# A nanobody against a CaMKII association-domain protein

The starting design is a nanobody of 118 residues, modelled against a face made mostly of strands on its target, an alphaproteobacterial protein containing a calcium/calmodulin-dependent protein kinase II (CaMKII) association domain. Every structure and binding effect described here comes from computation rather than experiment.

Target sequence: MNEIKDLPAVWLDHLARKDLSGILSLYAEEAALMPTLRNKLHKTPVERKEYFEFFLSFPDLHGVVINQYSRSYGDVAINTGVYKFIFLRQEEEIEIFARFSFTYKKEKGRWLIIDHHSSAFPEGV

Starting nanobody: QVQLVESGGGLVRPGGSLRLSCAASGSIEDILENGWYRQAPGKQRELVARIYQSGATEYADSVKGRFTISRDNAKNAVYLQMNSLKPEDTAVYYCNARGEENYQSKYWGQGTQVTVSS

Computed backbone of the complex, before any changes:
Amino acid sequence: MNEIKDLPAVWLDHLARKDLSGILSLYAEEAALMPTLRNKLHKTPVERKEYFEFFLSFPDLHGVVINQYSRSYGDVAINTGVYKFIFLRQEEEIEIFARFSFTYKKEKGRWLIIDHHSSAFPEGV
Amino acid sequence: QVQLVESGGGLVRPGGSLRLSCAASGSIEDILENGWYRQAPGKQRELVARIYQSGATEYADSVKGRFTISRDNAKNAVYLQMNSLKPEDTAVYYCNARGEENYQSKYWGQGTQVTVSS
Repeated sequence: MNEIKDLPAVWLDHLARKDLSGILSLYAEEAALMPTLRNKLHKTPVERKEYFEFFLSFPDLHGVVINQYSRSYGDVAINTGVYKFIFLRQEEEIEIFARFSFTYKKEKGRWLIIDHHSSAFPEGV
Repeated sequence: QVQLVESGGGLVRPGGSLRLSCAASGSIEDILENGWYRQAPGKQRELVARIYQSGATEYADSVKGRFTISRDNAKNAVYLQMNSLKPEDTAVYYCNARGEENYQSKYWGQGTQVTVSS
């Protein structure tokens, strides 16, 4: 049984293993995804699949949770925090820090993502 | 601004142990990650270990199982326990930190020498 605070790390584990079906299974059918590396809102299973096919293609992609704040409200829960993605581009290691919010709903005994927002740290101010 | 000072380096025989310390002081912002890097003469600086605010850690392959990074938030200190030292671990060791507000830049210490030799 995964506690709420463990769920972002589970998501990152699927990412590191390039486990497309596994990572997609974490999302509810009507989940909203606003991902780090694309500008559009992804609302359908097909759109989410297309995004993760793109994202999982990055060589040596993996990530780590930097910090998080977990809250639960009955059958709804929220993790908010920062993670870092690391991958290779042209043999150089690239780091992307991103702020995340995962909203979950408990369905049939499982916590499923119903909303996921991820945005890069602000650039230059 | 965060100021970092390393200590604990020295001369040790192969198979020995050392514990490096990195103390932080000055104006403090939330620190997202701390790390230890090393640089041998004529080589580029390389990552040894990282620890994140969450407590998660990462290690270079060459030190896994021998080195342990840890963090003591009450003391604003980061440690590198180095066991089973080898001559190839000889280097200047630098600690660093990356702050939340200045995450594009790292704060660096001045370094501490570790020499593994018989």

Residues are numbered sequentially along each chain, not by an antibody scheme.

From the binder's CDR1, Leu32 rests on target Ile66, Phe97 and Phe121, while Glu33 forms a salt bridge with target Lys84 and lies near the like-charged target Glu95. In CDR2, Arg50 sits near target Lys84, and Tyr52, Gln53 and Ser54 run along the target strand from Val64 to Asn67. From CDR3, Arg98 pairs with target Glu95, and Tyr103 covers target Phe97 and Phe121.

Each variant is made from, and compared with, the best design so far, called the current lead.

## E100D + Y103R

Would you expect E100D + Y103R to loosen this binder's hold on the target? Yes, the predicted hold loosens greatly.

Binder Glu100 has no lasting contact, whereas Tyr103 lies against target Phe97 and Phe121. The variant has no reliable docked position. Putting a charged arginine on that aromatic patch is the likelier cause, though the substitutions are not tested separately.

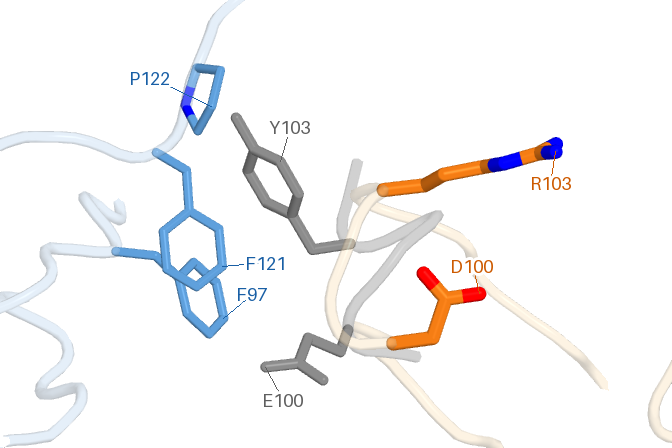
Y103R and E100D, overlaid on the earlier pose near target Phe97, Phe121 and Pro122, with old side chains gray, new ones orange and target residues blue. Each close-up shows one of several predicted models, with close polar atoms joined by dashes; the description keeps to bonds found in a majority of the models.

## E33G + Q53E + E58G

What is your verdict on E33G + Q53E + E58G: tighter, looser or the same binding? Much looser, by prediction.

Binder Glu33 bridges to target Lys84, Gln53 touches target Ile66 and hydrogen-bonds to Asn67, and Glu58 only grazes target Ile86. The variant cannot be placed with confidence. Glycine cannot keep the salt bridge, and glutamate lacks glutamine's hydrogen-bond donor, so either change could contribute.

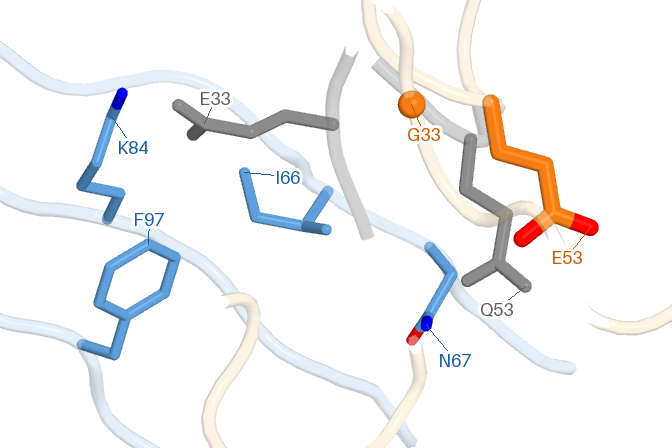
Q53E and E33G beside target Ile66, Asn67, Lys84 and Phe97.

## Y52L

Where does Y52L belong: stronger binder, weaker binder or no change? It is predicted to be a far weaker binder.

Binder Tyr52 nestles against target Val64, Ile66 and Lys84 and hydrogen-bonds to that lysine. With leucine, no dependable binding mode emerges. Leucine is hydrophobic but has neither the flat ring nor the hydroxyl, which suggests that a greasy side chain alone is not enough here.

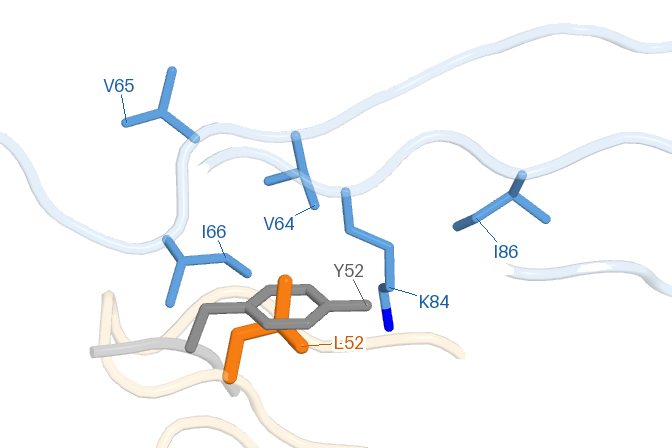
Y52L among target Val64, Ile66, Lys84 and Ile86.

## Y52W + Q53I + Y103E

Does Y52W + Q53I + Y103E give better affinity than the current lead? No, its computed affinity is much poorer.

The binder's placement becomes uncertain, and all the substitutions disturb contacts. Tryptophan is bulkier than Tyr52 and lacks its hydroxyl, isoleucine cannot keep Gln53's hydrogen bond to target Asn67, and Glu103 brings charge to the target's phenylalanines. The blame cannot be divided among them.

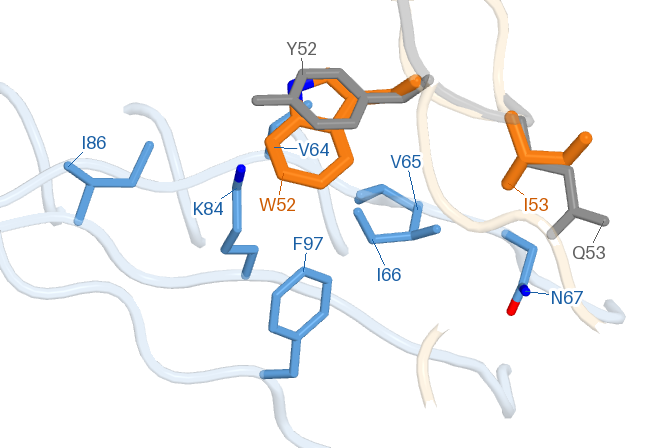
Y52W and Q53I, overlaid on the earlier pose near target Val64, Ile66, Asn67 and Lys84.

## Y52D

Does Y52D weaken the interaction between binder and target? Yes, it weakens the modelled interaction severely.

Aspartate could in principle pair with target Lys84, but it is too short and polar to replace the ring against target Val64 and Ile66. No convincing complex results. Together with Y52L, this suggests that the site needs tyrosine's combination of reach, ring and hydrogen bonding.

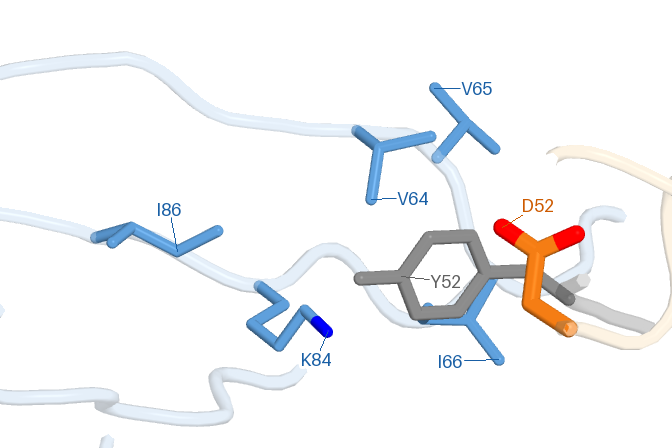
Y52D among target Val64, Ile66, Lys84 and Ile86.

## Q104K

Is the Q104K variant a stronger binder than the current lead? Yes, it is predicted to be stronger.

Binder Gln104, in CDR3, has no persistent partner. Lysine forms a salt bridge with Glu123 on a target loop, and this added charge pair probably explains the gain. The variant becomes the current lead, and in it binder Tyr103 also hydrogen-bonds to target Glu123.

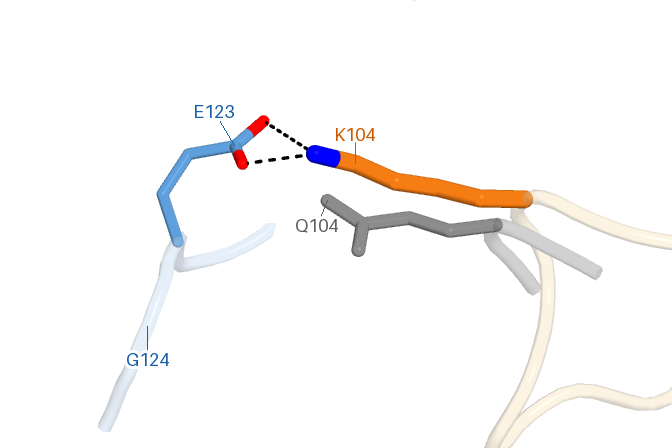
Q104K beside target Glu123 and Gly124.

## R50W + S54V + Y103V

Would you expect R50W + S54V + Y103V to loosen the binder's hold? Yes, the computed hold is far looser.

In the lead, binder Arg50 is near target Lys84, Ser54 hydrogen-bonds to the backbone of target Val65 and Ile66, and Tyr103 spans target Phe97, Phe121 and Glu123. The variant finds no reliable seat. Valine lacks the hydroxyl of serine and the ring of tyrosine, so relieving the like-charge encounter at position 50 may count for little.

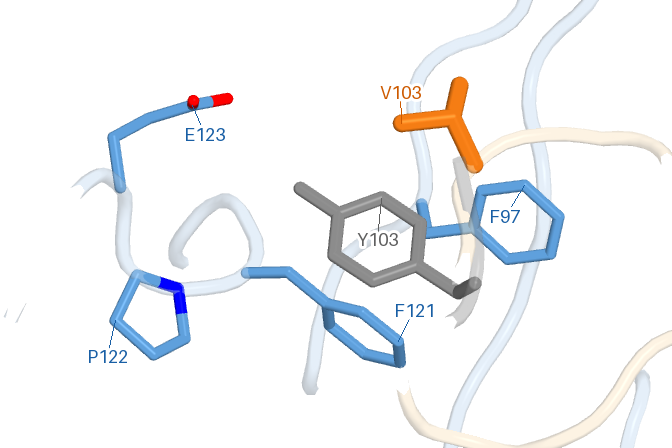
Y103V, overlaid on the earlier pose near target Phe97, Phe121 and Glu123.

## Q53F + A56G + R98V

Is binding tighter, looser or the same with Q53F + A56G + R98V? Much looser, according to the prediction.

Binder Ala56 merely brushes target Val64 and Val65. Gln53, however, hydrogen-bonds to target Asn67, and Arg98 bridges to target Glu95 and leans on Phe97 while lying near Lys84. Phenylalanine and valine cannot make those polar links, and the docking becomes uncertain. Which substitution matters most is unresolved.

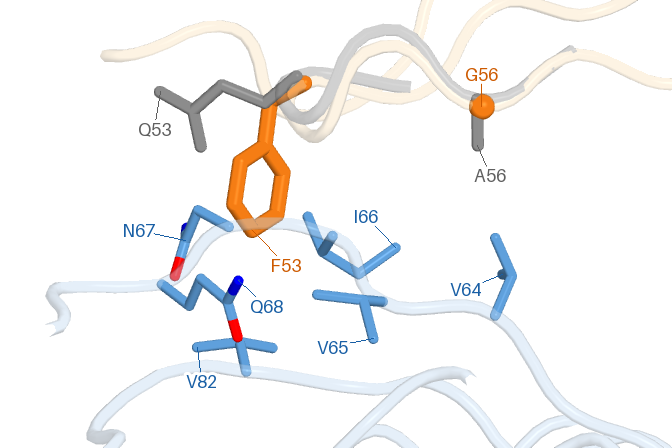
Q53F and A56G, overlaid on the earlier pose near target Val64, Val65, Ile66 and Asn67.

## E100P + Y103W

How would you sort E100P + Y103W: stronger binder, weaker binder or no change? It is a stronger binder in the prediction.

Binder position 100 makes no steady contact before or after. Trp103 keeps the contacts with target Phe97 and Phe121 and rests against Glu123 in place of hydrogen-bonding to it. The broader ring may cover the patch better, and proline may stiffen CDR3, but neither effect is isolated. Both substitutions join the current lead.

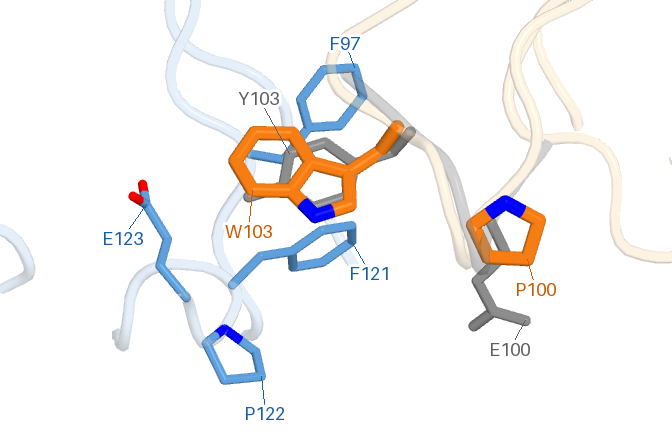
Y103W and E100P with target Phe97, Phe121 and Glu123.

## I28T + R98A + G99T

Does I28T + R98A + G99T improve on the current lead's affinity? Yes, the predicted affinity is better.

Binder positions 28 and 99 have no lasting target contact in either design. Ala98 gives up arginine's salt bridge to target Glu95 and only skims Phe97, but it also removes a positive charge from beside target Lys84. Elsewhere, binder Arg50 gains a salt bridge with target Glu93, and Tyr52 loses touch with target Ile66. Binder Glu58 and Lys106 come near like charges, target Glu93 and Lys84 respectively.

The interface may settle better without the long arginine, though these mixed changes do not clearly explain the gain. All three substitutions are carried forward. In this new lead, binder Arg50 and Lys106 also pair with target Glu95.

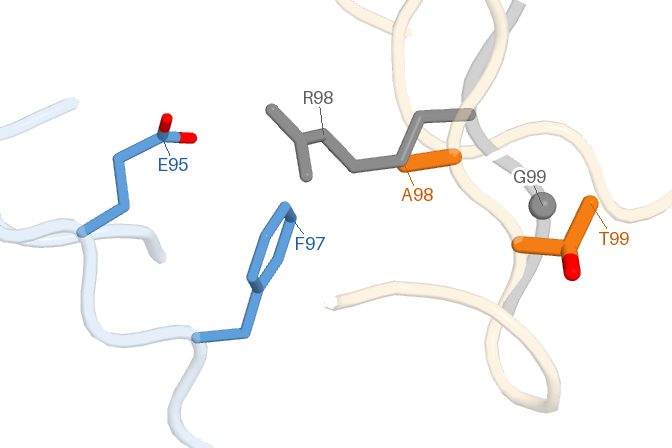
R98A and G99T near target Glu95 and Phe97.

## L32P + Y52L + A98F

Does L32P + Y52L + A98F weaken the interaction? Yes, the predicted interaction is far weaker.

Proline replaces the binder leucine that spans target Ile66, Phe97 and Phe121, Leu52 cannot hydrogen-bond to target Lys84, and Phe98 adds bulk beside target Phe97. No trustworthy pose is found. Y52L alone was very damaging earlier and may suffice here, so little can be concluded about the other two.

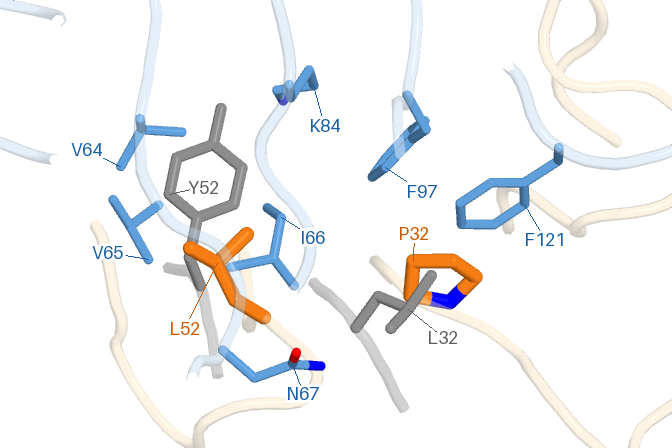
Y52L and L32P with target Val64, Ile66, Lys84, Phe97 and Phe121.

## E33K

Is the E33K variant a stronger binder than the current lead? No, it is computed to be much weaker.

Binder Glu33 bridges to target Lys84 and now also touches Phe97, although it lies near target Glu95. Lysine might be expected to favor Glu95, yet the binder loses any well-defined placement. The pairing with target Lys84 appears to matter more, and reversing the charge would turn that attraction into repulsion.

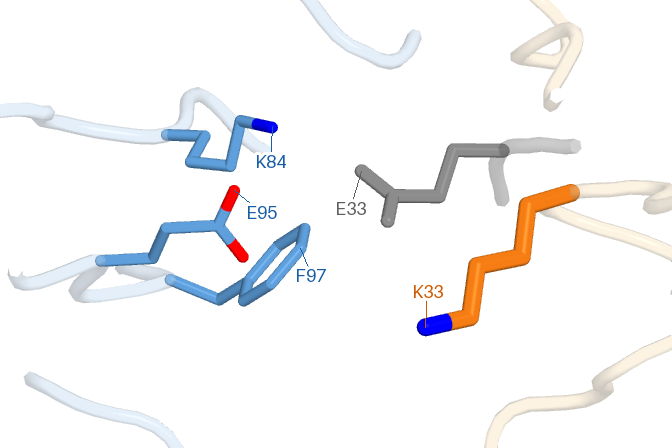
E33K among target Lys84, Glu95 and Phe97.

## R50G + Y52I + K104A

Would you expect R50G + Y52I + K104A to loosen the hold on the target? Yes, the modelled hold loosens sharply.

The substitutions remove binder Arg50's salt bridges to target Glu93 and Glu95, Tyr52's ring and hydrogen bond at target Lys84, and Lys104's bridge to target Glu123. The variant does not dock convincingly, and any of these losses could contribute.

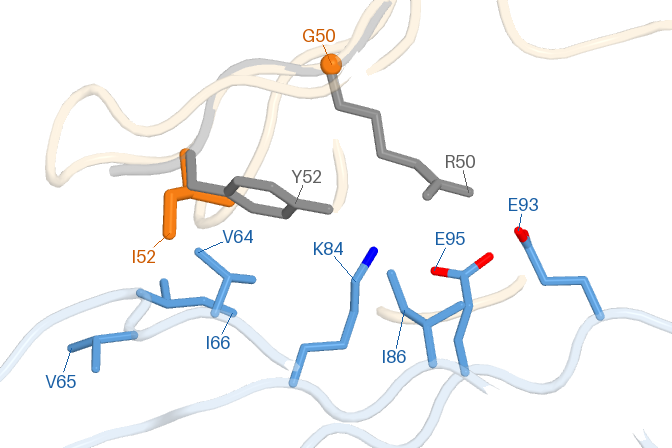
Y52I and R50G, overlaid on the earlier pose near target Val64, Lys84, Glu93 and Glu95.

## R50W + S54V

What is your verdict on R50W + S54V: tighter, looser or the same? Predicted binding is far looser.

This pair returns without Y103V, and the binder still cannot be positioned reliably. Tryptophan cannot keep Arg50's bridges to target Glu93 and Glu95. Branched valine lacks Ser54's hydroxyl and may crowd its close approach to the backbone of target Val65 and Ile66. The pair is costly in its own right, but the individual shares remain unknown.

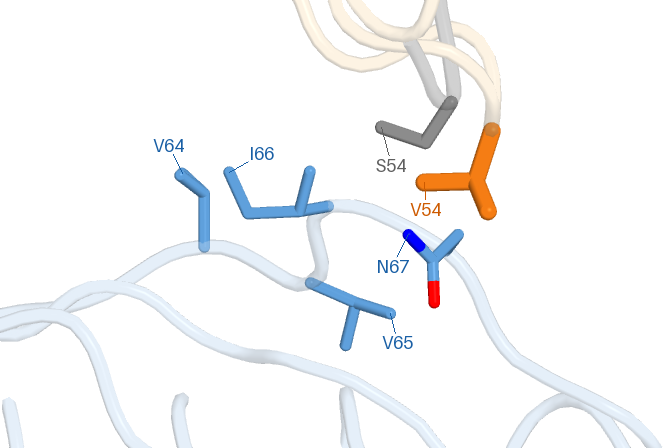
S54V beside target Val64, Val65, Ile66 and Asn67.

## L32V + E58P

Which bin fits L32V + E58P: stronger binder, weaker binder or no change? It is expected to be a much weaker binder.

Binder Val32 still touches target Ile66 and Phe97 but no longer reaches Phe121. Pro58 ends the like-charge encounter with target Glu93 and makes no steady contact, while binder Tyr52 regains target Ile66. The shorter reach at position 32 may be responsible, or proline may distort the binder's strand after the CDR2 loop.

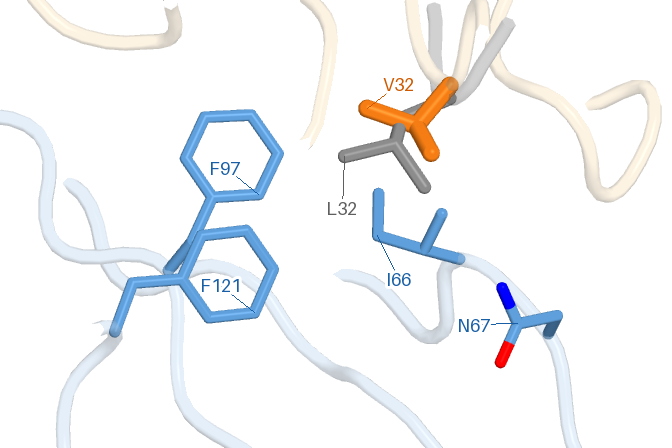
L32V with target Ile66, Phe97 and Phe121.

## The best design and what this target wants

The best design is the lead reached with I28T + R98A + G99T, which also carries Q104K, E100P and Y103W. It is predicted to bind far better than the start, with a confidently modelled interface.

Final nanobody: QVQLVESGGGLVRPGGSLRLSCAASGSTEDILENGWYRQAPGKQRELVARIYQSGATEYADSVKGRFTISRDNAKNAVYLQMNSLKPEDTAVYYCNAATPENWKSKYWGQGTQVTVSS

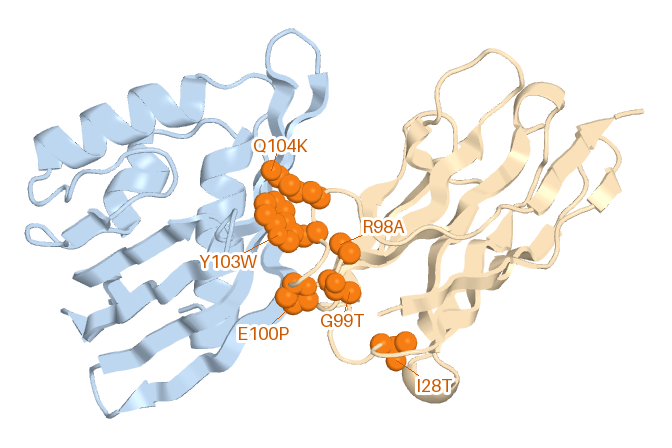
The whole final complex, with the target pale blue, the binder pale orange and side chains that differ from the start as orange spheres.

The predictions favor hydrophobic cover for target Ile66, Phe97 and Phe121, supplied by binder Leu32 and a large aromatic at position 103, tryptophan in the best design. Along the target strand from Val64 to Asn67, they favor keeping binder Tyr52, which also hydrogen-bonds to target Lys84, together with polar Gln53 and small Ser54.

They also favor matched charges: binder Glu33 for target Lys84, binder Lys104 for target Glu123, and binder Arg50 for target Glu93 and Glu95. Binder position 98 can be small, since its original salt bridge proves dispensable in the best design.

The clearest things to avoid are leucine or aspartate at binder position 52 and lysine at 33, each predicted to be very harmful alone. Charged or small residues at 103, valine or proline at 32, and replacements at 50, 53 or 54 also accompany large predicted losses, but only in combinations, so those warnings are less certain.